Scientist: How does a small helical protein grip a surface that mixes nonpolar patches, exposed backbone and charges of both signs? That is the problem at this site on a DUF262 domain-containing protein from Microdochium.

The target: MPSALYDHLYSLASQHASGRDLFAIRHSSAIHKWGHAHALSQHPSLRHELTNEGLAAHFKSTGSLLISCPGKVHSIMVDEHQRLATIWMSYFLTTIAEEGKAEAHREVVENDLIWTLKFSGEPEERLEEIKIVESVEFIDPTASGRANELLRKAGIEIKADVVGGLGVVLPST

The starting 67-residue minibinder: SKEKVDRLMELAKRLQEDGNEKDFKEARRLLNQLDDDDGVDPETLITLYEVFWNYLMMTPEERRARD

In silico complex, binder last:
Amino acid sequence: MPSALYDHLYSLASQHASGRDLFAIRHSSAIHKWGHAHALSQHPSLRHELTNEGLAAHFKSTGSLLISCPGKVHSIMVDEHQRLATIWMSYFLTTIAEEGKAEAHREVVENDLIWTLKFSGEPEERLEEIKIVESVEFIDPTASGRANELLRKAGIEIKADVVGGLGVVLPST
Amino acid sequence: SKEKVDRLMELAKRLQEDGNEKDFKEARRLLNQLDDDDGVDPETLITLYEVFWNYLMMTPEERRARD
């Protein structure tokens, strides 16, 4: 039987997955990190922890390359004792490379990813005061590779060492 | 510029309610033109980027309903 804490953490994770009022449920000092430990060891620029401002800028950088990216949640798991949640979801990306095509002919790239969230647990904290203090995103490098390929073939410049907001895919080889 | 920021805030308000694809494309263009000298505080930038992202996450059906 789910506890009130479990239900609340689940609702925060669900809200995070929707992107709606995302920064309202993040602690002001929250950090965002990239998963994929081996890929990060090869790309020092990806080891940088992002503040909320950095994460928001990342959304803008990625979003500038997109027409749309609706999401679908596959599952959410909550461990109330560790104050953790895992979100398995997909973003369905349509890049700006497709803008010249009729909607029915635009390629959609599924970015099948995982978020992990850590929640605050201060003494005397009420449920409504709980915030996300850390997020880690494990992105789908095959989706990133395909999206980048579509953009490149359309003549859209992508910086070599930028995670195009779509993954830890090596930007150029 | 103050005019660019004021217009972005107006577009963000529209996009949160009933703004459409035309409003989104204008907001995208203005957001791409912002630089550090425009004097936008971090909390305002977070709001603007979040509204931009939320529109991108709308389903095709939801976006068509805005037209």

Colleague: Burying polar groups costs them their water, so the binder must offer new partners as well as a fitting shape. All structures and outcomes here are computed predictions, not assay measurements. Every replacement is in the binder, and each mutant is compared with the incumbent, the best design so far.

Scientist: What do isoleucine 46 to alanine and glutamate 50 to tyrosine do in helix 3?

Colleague: The mutant is expected to be a much weaker binder. Ile46 fits against target Phe23, Asn52, Glu53 and Ala56, a patch that alanine only grazes. Glu50 hydrogen-bonds to the target backbone from Asp21 to Phe23, while tyrosine keeps that bonding only at Asp21. Either change could be responsible.

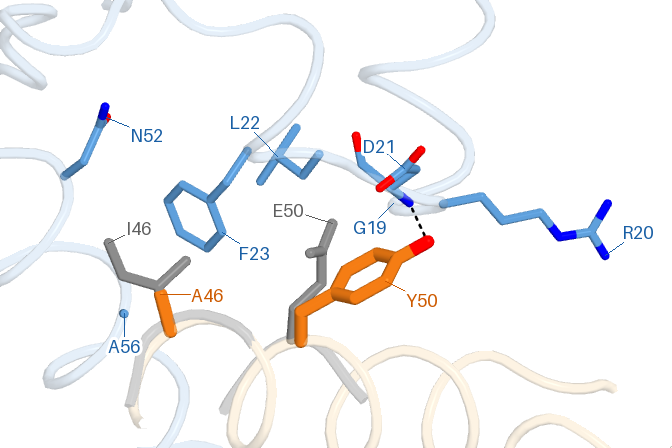
Isoleucine 46 to alanine and glutamate 50 to tyrosine near target Asp21, Phe23 and Ala56, with old side chains gray, new ones orange and target residues blue. Dashes in these pictures mark polar contacts in a single prediction; the text goes by what most predictions agree on, which may be fewer bonds.

Scientist: And glutamate 50 to serine with phenylalanine 52 to tyrosine, in the same helix?

Colleague: The pair is predicted to be tolerated. Serine gives up the backbone bonds but also removes a negative charge near target Asp21, which may compensate. Tyr52 stays against target Gly63 and adds a hydrogen bond to its backbone.

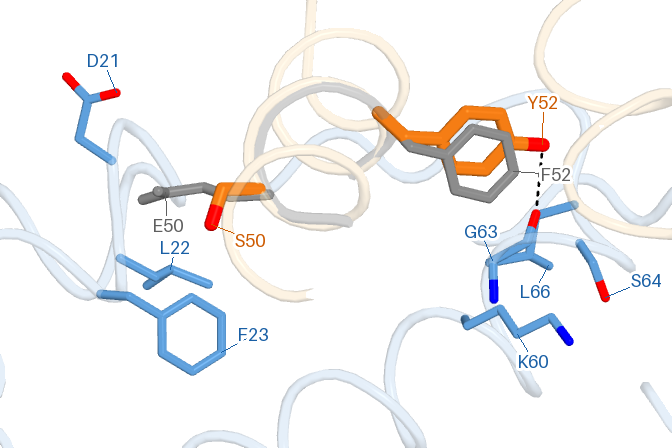
Glutamate 50 to serine and phenylalanine 52 to tyrosine, with target Asp21, Phe23 and Gly63.

Scientist: Suppose glutamate 50 to serine comes with tryptophan 53 to isoleucine.

Colleague: The prediction hardly moves. Ser50 again only brushes target Phe23. Trp53, in helix 3, spreads over target Phe59, Thr62, Gly63, Leu66 and Cys69, whereas isoleucine reaches just Phe59. The contacts don't explain why that loss costs so little.

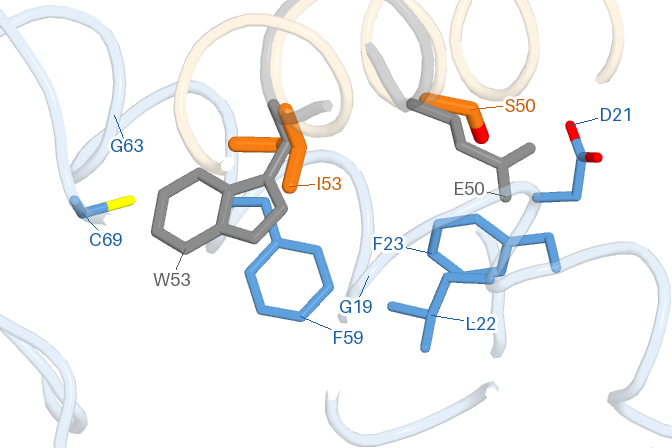
Tryptophan 53 to isoleucine and glutamate 50 to serine, with target Phe23, Phe59 and Cys69.

Scientist: What about methionine 58 to leucine, in the loop after helix 3, with arginine 63 to lysine in helix 4?

Colleague: This mutant comes out ahead in the prediction and becomes the incumbent, carrying both replacements forward. Lysine preserves arginine's hydrogen bond to the backbone of target Ile67. Leucine, like methionine, skims target Pro70, and now Ser68 too. Such small differences leave the gain unexplained.

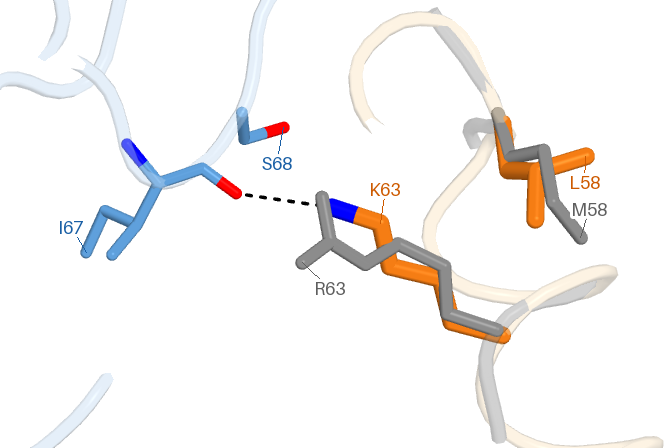
Arginine 63 to lysine and methionine 58 to leucine, beside target Ile67 and Ser68.

Scientist: How do leucine 31 to glutamine, in helix 2, and lysine 63 to leucine fare?

Colleague: Together they are predicted to be damaging. Residue 31 only grazes target Lys60 in either form. Leu63 has no side-chain donor for the backbone of target Ile67 and loses contact. That may contribute, though glutamine could also unsettle the binder's own packing.

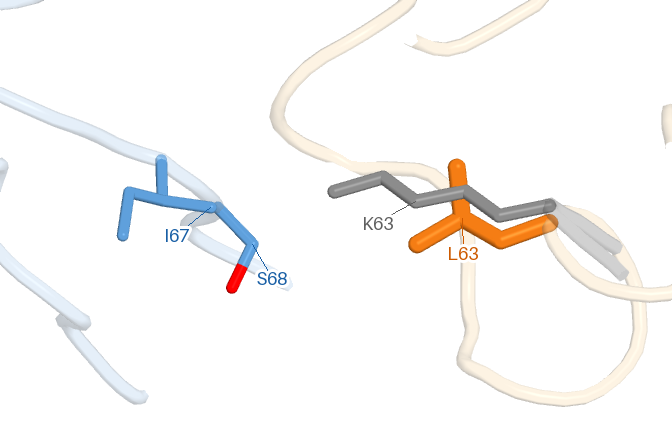
Lysine 63 to leucine, near target Ile67 and Ser68.

Scientist: Take leucine 45 to lysine and asparagine 54 to phenylalanine, both in helix 3.

Colleague: That is expected to be a stronger binder, so both enter the incumbent. Residue 45 has no lasting target contact either way. Asn54 scarcely reaches target Gly19 and Arg20, but phenylalanine lies against them, plausibly because a flat ring suits exposed glycine and arginine's long side chain. Binder Asp35 also gains a salt bridge to target Lys60, while binder Lys63 loses its backbone bond. Neither replacement can be credited alone.

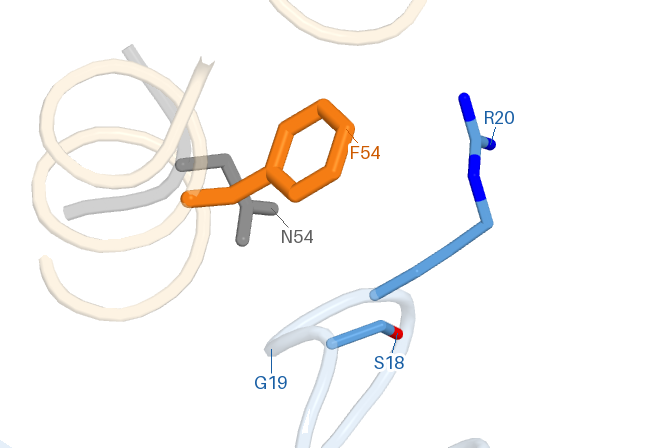
Asparagine 54 to phenylalanine, with target Ser18, Gly19 and Arg20.

Scientist: What of lysine 25 to arginine in helix 2, with proline 42 to alanine in helix 3?

Colleague: The predicted result is a draw. Residue 25 stays positive and off the target, and alanine rests against target Glu53 as proline does, suggesting that this contact needs no ring.

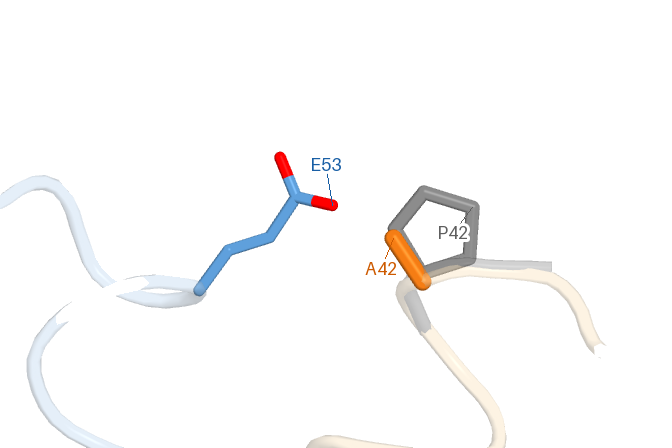
Proline 42 to alanine, next to target Glu53.

Scientist: And leucine 31 to phenylalanine with leucine 56 to lysine?

Colleague: They come out behind in the prediction. Phe31 still only brushes target Lys60. In helix 3, Lys56 keeps the backbone-to-backbone bond with target Cys69 and trades leucine's packing against target Gly63 for hydrogen bonds to the backbone there and at Leu66. Meanwhile, binder Arg28 loses its salt bridge to target Glu99, and binder Asn32 and Asp35 release target Lys60. The new bonds may not repay the cost of stripping water from lysine.

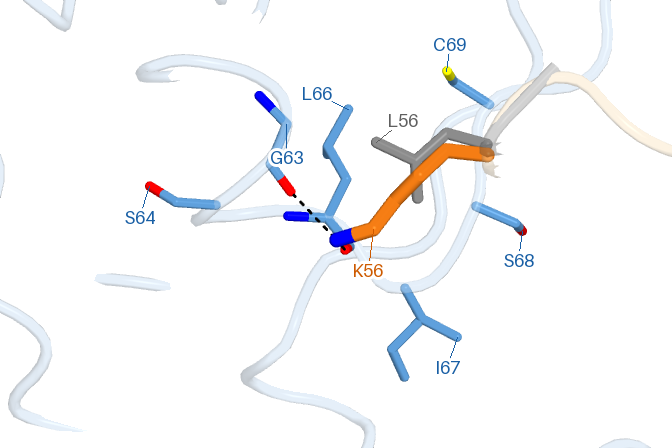
Leucine 56 to lysine, with target Gly63, Leu66 and Cys69.

Scientist: What happens with asparagine 20 to glycine and glutamate 21 to serine, where a loop enters helix 2?

Colleague: Predicted binding is about the same. Neither position holds the target, before or after. Binder Arg28 exchanges its salt bridge for bonds to the backbone of target Ser64 and Leu66, so that bridge seems replaceable.

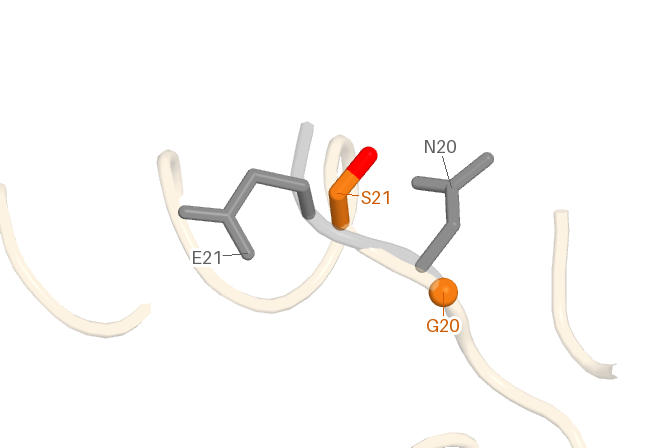
Asparagine 20 to glycine and glutamate 21 to serine, with no target residue close enough to draw.

Scientist: And if asparagine 20 to glycine accompanies glutamine 16 to lysine, in helix 1?

Colleague: This mutant is level with the incumbent in the prediction. Gly20 remains out of contact. Gln16's backbone bond to target Arg20 gives way to a salt bridge from lysine to target Asp21, apparently an even trade.

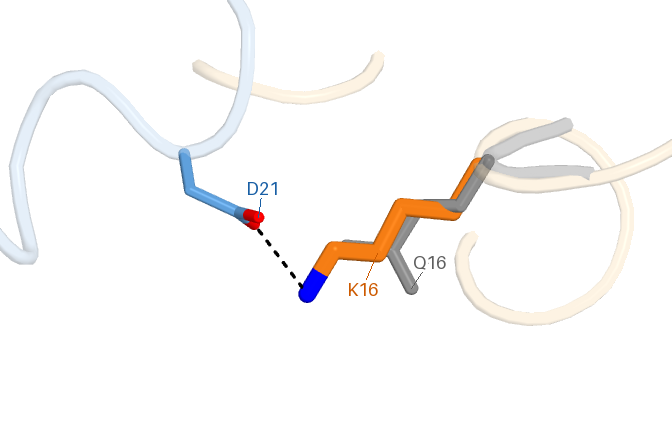
Glutamine 16 to lysine, with target Asp21.

Scientist: How about tyrosine 49 to arginine and leucine 56 to histidine, both in helix 3?

Colleague: A much weaker binder is expected. Arginine covers target Ala56, Ala57 and Lys60 as tyrosine does, but puts a positive charge beside that lysine. Histidine adds bonds to the backbone of target Gly63 and Ile67 and touches more of the adjoining loop, while binder Arg28 loses its salt bridge. Charge repulsion or burial of polar groups may outweigh the added contacts.

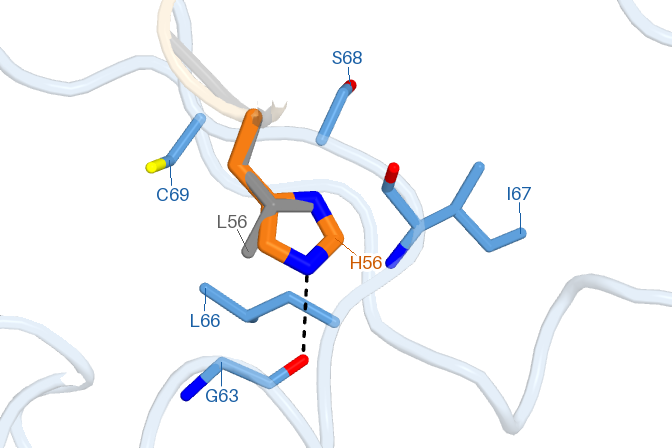
Leucine 56 to histidine, with target Gly63, Ile67 and Cys69.

Scientist: Consider aspartate 35 to tyrosine, in helix 2, with tyrosine 49 to tryptophan.

Colleague: The prediction puts it far behind. Tyr35 leans on target Lys60 but cannot form aspartate's salt bridge. Trp49 keeps target Ala56 and Lys60 but loses Ala57, perhaps because the larger ring fits this helical surface poorly.

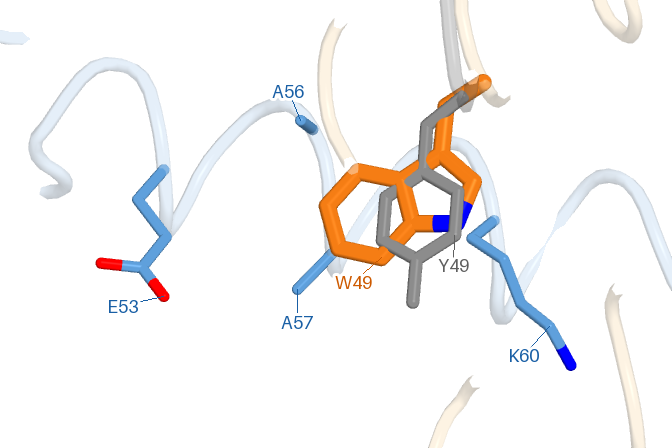
Tyrosine 49 to tryptophan, with target Ala56, Ala57 and Lys60.

Scientist: What do tyrosine 49 to threonine and methionine 57 to leucine give?

Colleague: That combination is predicted to be damaging. Threonine reaches target Phe59 instead of Ala57 and offers less surface than a ring. In helix 3, Met57 lies against target Ser18 and Tyr91, while branched leucine keeps Tyr91 but shifts from Ser18 to Cys69. Binder Trp53 also loses target Leu66, hinting at disturbed packing.

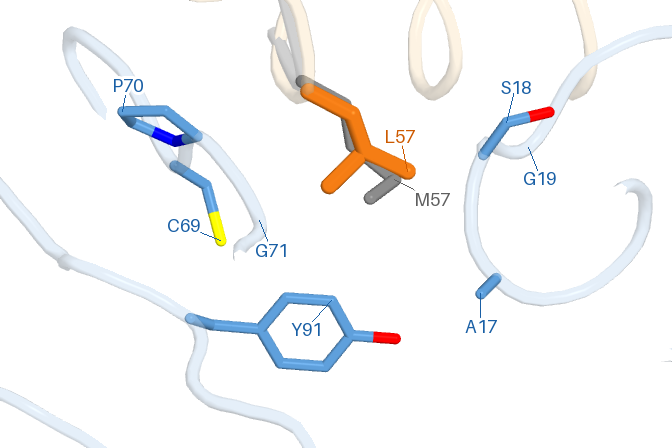
Methionine 57 to leucine, with target Ser18, Cys69 and Tyr91.

Scientist: And phenylalanine 52 to tyrosine with proline 60 to threonine, in helix 4?

Colleague: Both together are predicted to be tolerated. Tyr52 keeps target Gly63 but lets go of Lys60, and Thr60 loses only proline's faint touch on target Pro70. These contacts look dispensable.

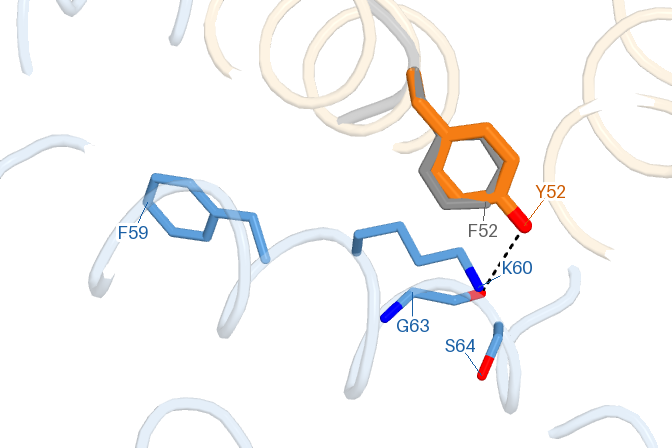
Phenylalanine 52 to tyrosine, with target Lys60 and Gly63.

Scientist: What if glutamate 50 to arginine joins methionine 57 to leucine?

Colleague: The expectation is a far weaker binder. Despite its complementary charge, arginine hardly reaches target Asp21, and glutamate's backbone bonds vanish. Serine is tolerated without those bonds, so bulk may be the trouble here. Leu57 could also contribute: it again leaves target Ser18, and binder Trp53 loses target Leu66 and Tyr91.

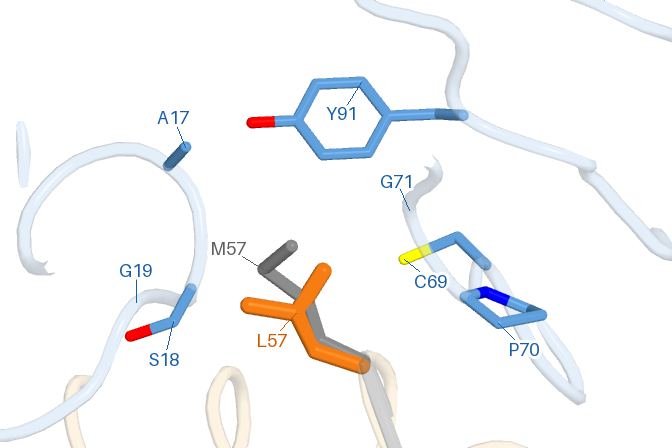
Methionine 57 to leucine, with target Gly19, Cys69 and Tyr91.

Scientist: How does aspartate 35 to arginine do with phenylalanine 52 to methionine?

Colleague: It comes out about even in the prediction. Arg35 loses the salt bridge to target Lys60, and Met52 drops the ring's contacts with target Lys60 and Gly63. New backbone bonds from binder Arg28 may compensate. This suggests that Trp49, more than the lost bridge, burdens the earlier Tyr35 mutant.

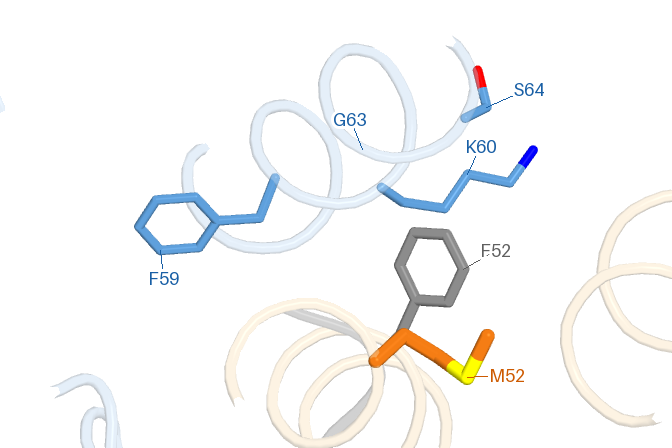
Phenylalanine 52 to methionine, near target Lys60 and Gly63.

Scientist: What about leucine 58 to alanine with proline 60 to phenylalanine?

Colleague: They are predicted to be severely damaging. Both lose light contact with target Pro70, with Phe60 settling against target Glu103 instead, and binder Trp53 loses target Leu66. That hardly explains so large a fall. Since threonine is tolerated at 60, the bulky ring or the loss of leucine may disturb the turn into helix 4.

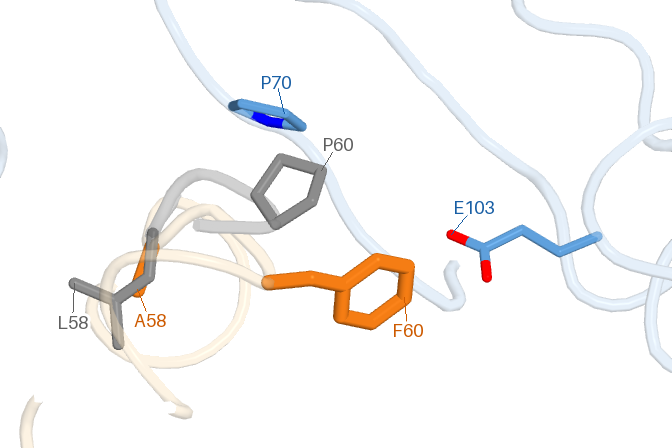
Proline 60 to phenylalanine and leucine 58 to alanine, with target Pro70 and Glu103.

Scientist: And tyrosine 49 to phenylalanine with phenylalanine 54 to tyrosine?

Colleague: No real change is predicted, and the incumbent stays. Phe49 still covers target Ala56, Ala57 and Lys60, so the hydroxyl seems unnecessary. Tyr54 remains against target Gly19 and Arg20 and adds a hydrogen bond to Arg20, while binder Asn32 and Asp35 lose their links to target Lys60.

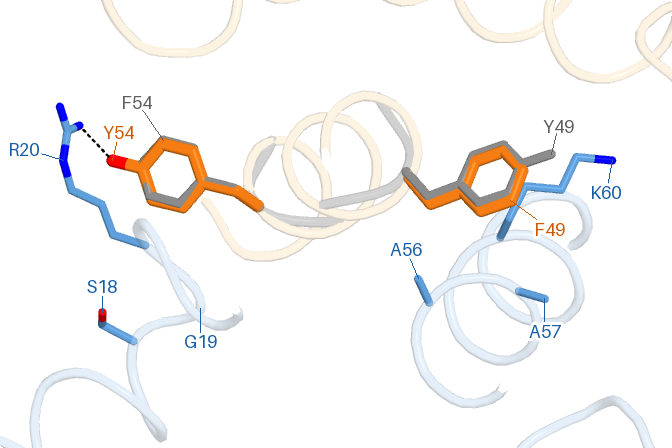
Tyrosine 49 to phenylalanine and phenylalanine 54 to tyrosine, with target Gly19, Arg20, Ala56 and Lys60.

Scientist: Which design is best overall?

Colleague: The one carrying leucine 45 to lysine, asparagine 54 to phenylalanine, methionine 58 to leucine and arginine 63 to lysine. It comes out far ahead of the start in the prediction, with a confidently modelled interface.

Its sequence: SKEKVDRLMELAKRLQEDGNEKDFKEARRLLNQLDDDDGVDPETKITLYEVFWFYLMLTPEEKRARD

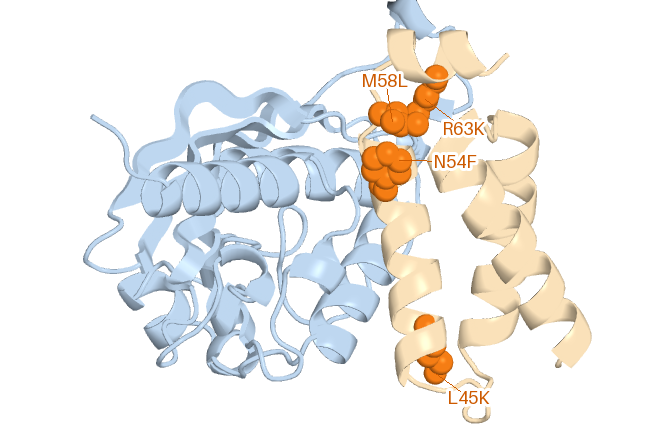
The whole final complex, with the target pale blue, the binder pale orange and side chains that differ from the start as orange spheres.

Scientist: So what does this target want from a binder?

Colleague: With the caution that every mutant pairs two replacements, the predictions favor a largely nonpolar face on helix 3. That means isoleucine at 46 against target Phe23 and Ala56, phenylalanine or tyrosine at 49 along the target helix, and either ring at 54 over target Gly19 and Arg20. They also favor leucine at 56 by target Gly63 and methionine at 57 by target Tyr91. Binder Trp53 makes broad contact, although isoleucine is tolerated, and position 50 accepts glutamate or serine.

Beyond that helix, the favored design has Leu58 and Lys63, with Arg28, Asn32 and Asp35 supplying polar links that appear exchangeable. Best avoided, as parts of losing pairs, are alanine at 46 or 58, tyrosine or arginine at 50, arginine, tryptophan or threonine at 49, lysine or histidine at 56, leucine at 57 or 63, phenylalanine at 60, and glutamine or phenylalanine at 31. The predictions appear to reward well-fitted packing more than extra hydrogen bonds.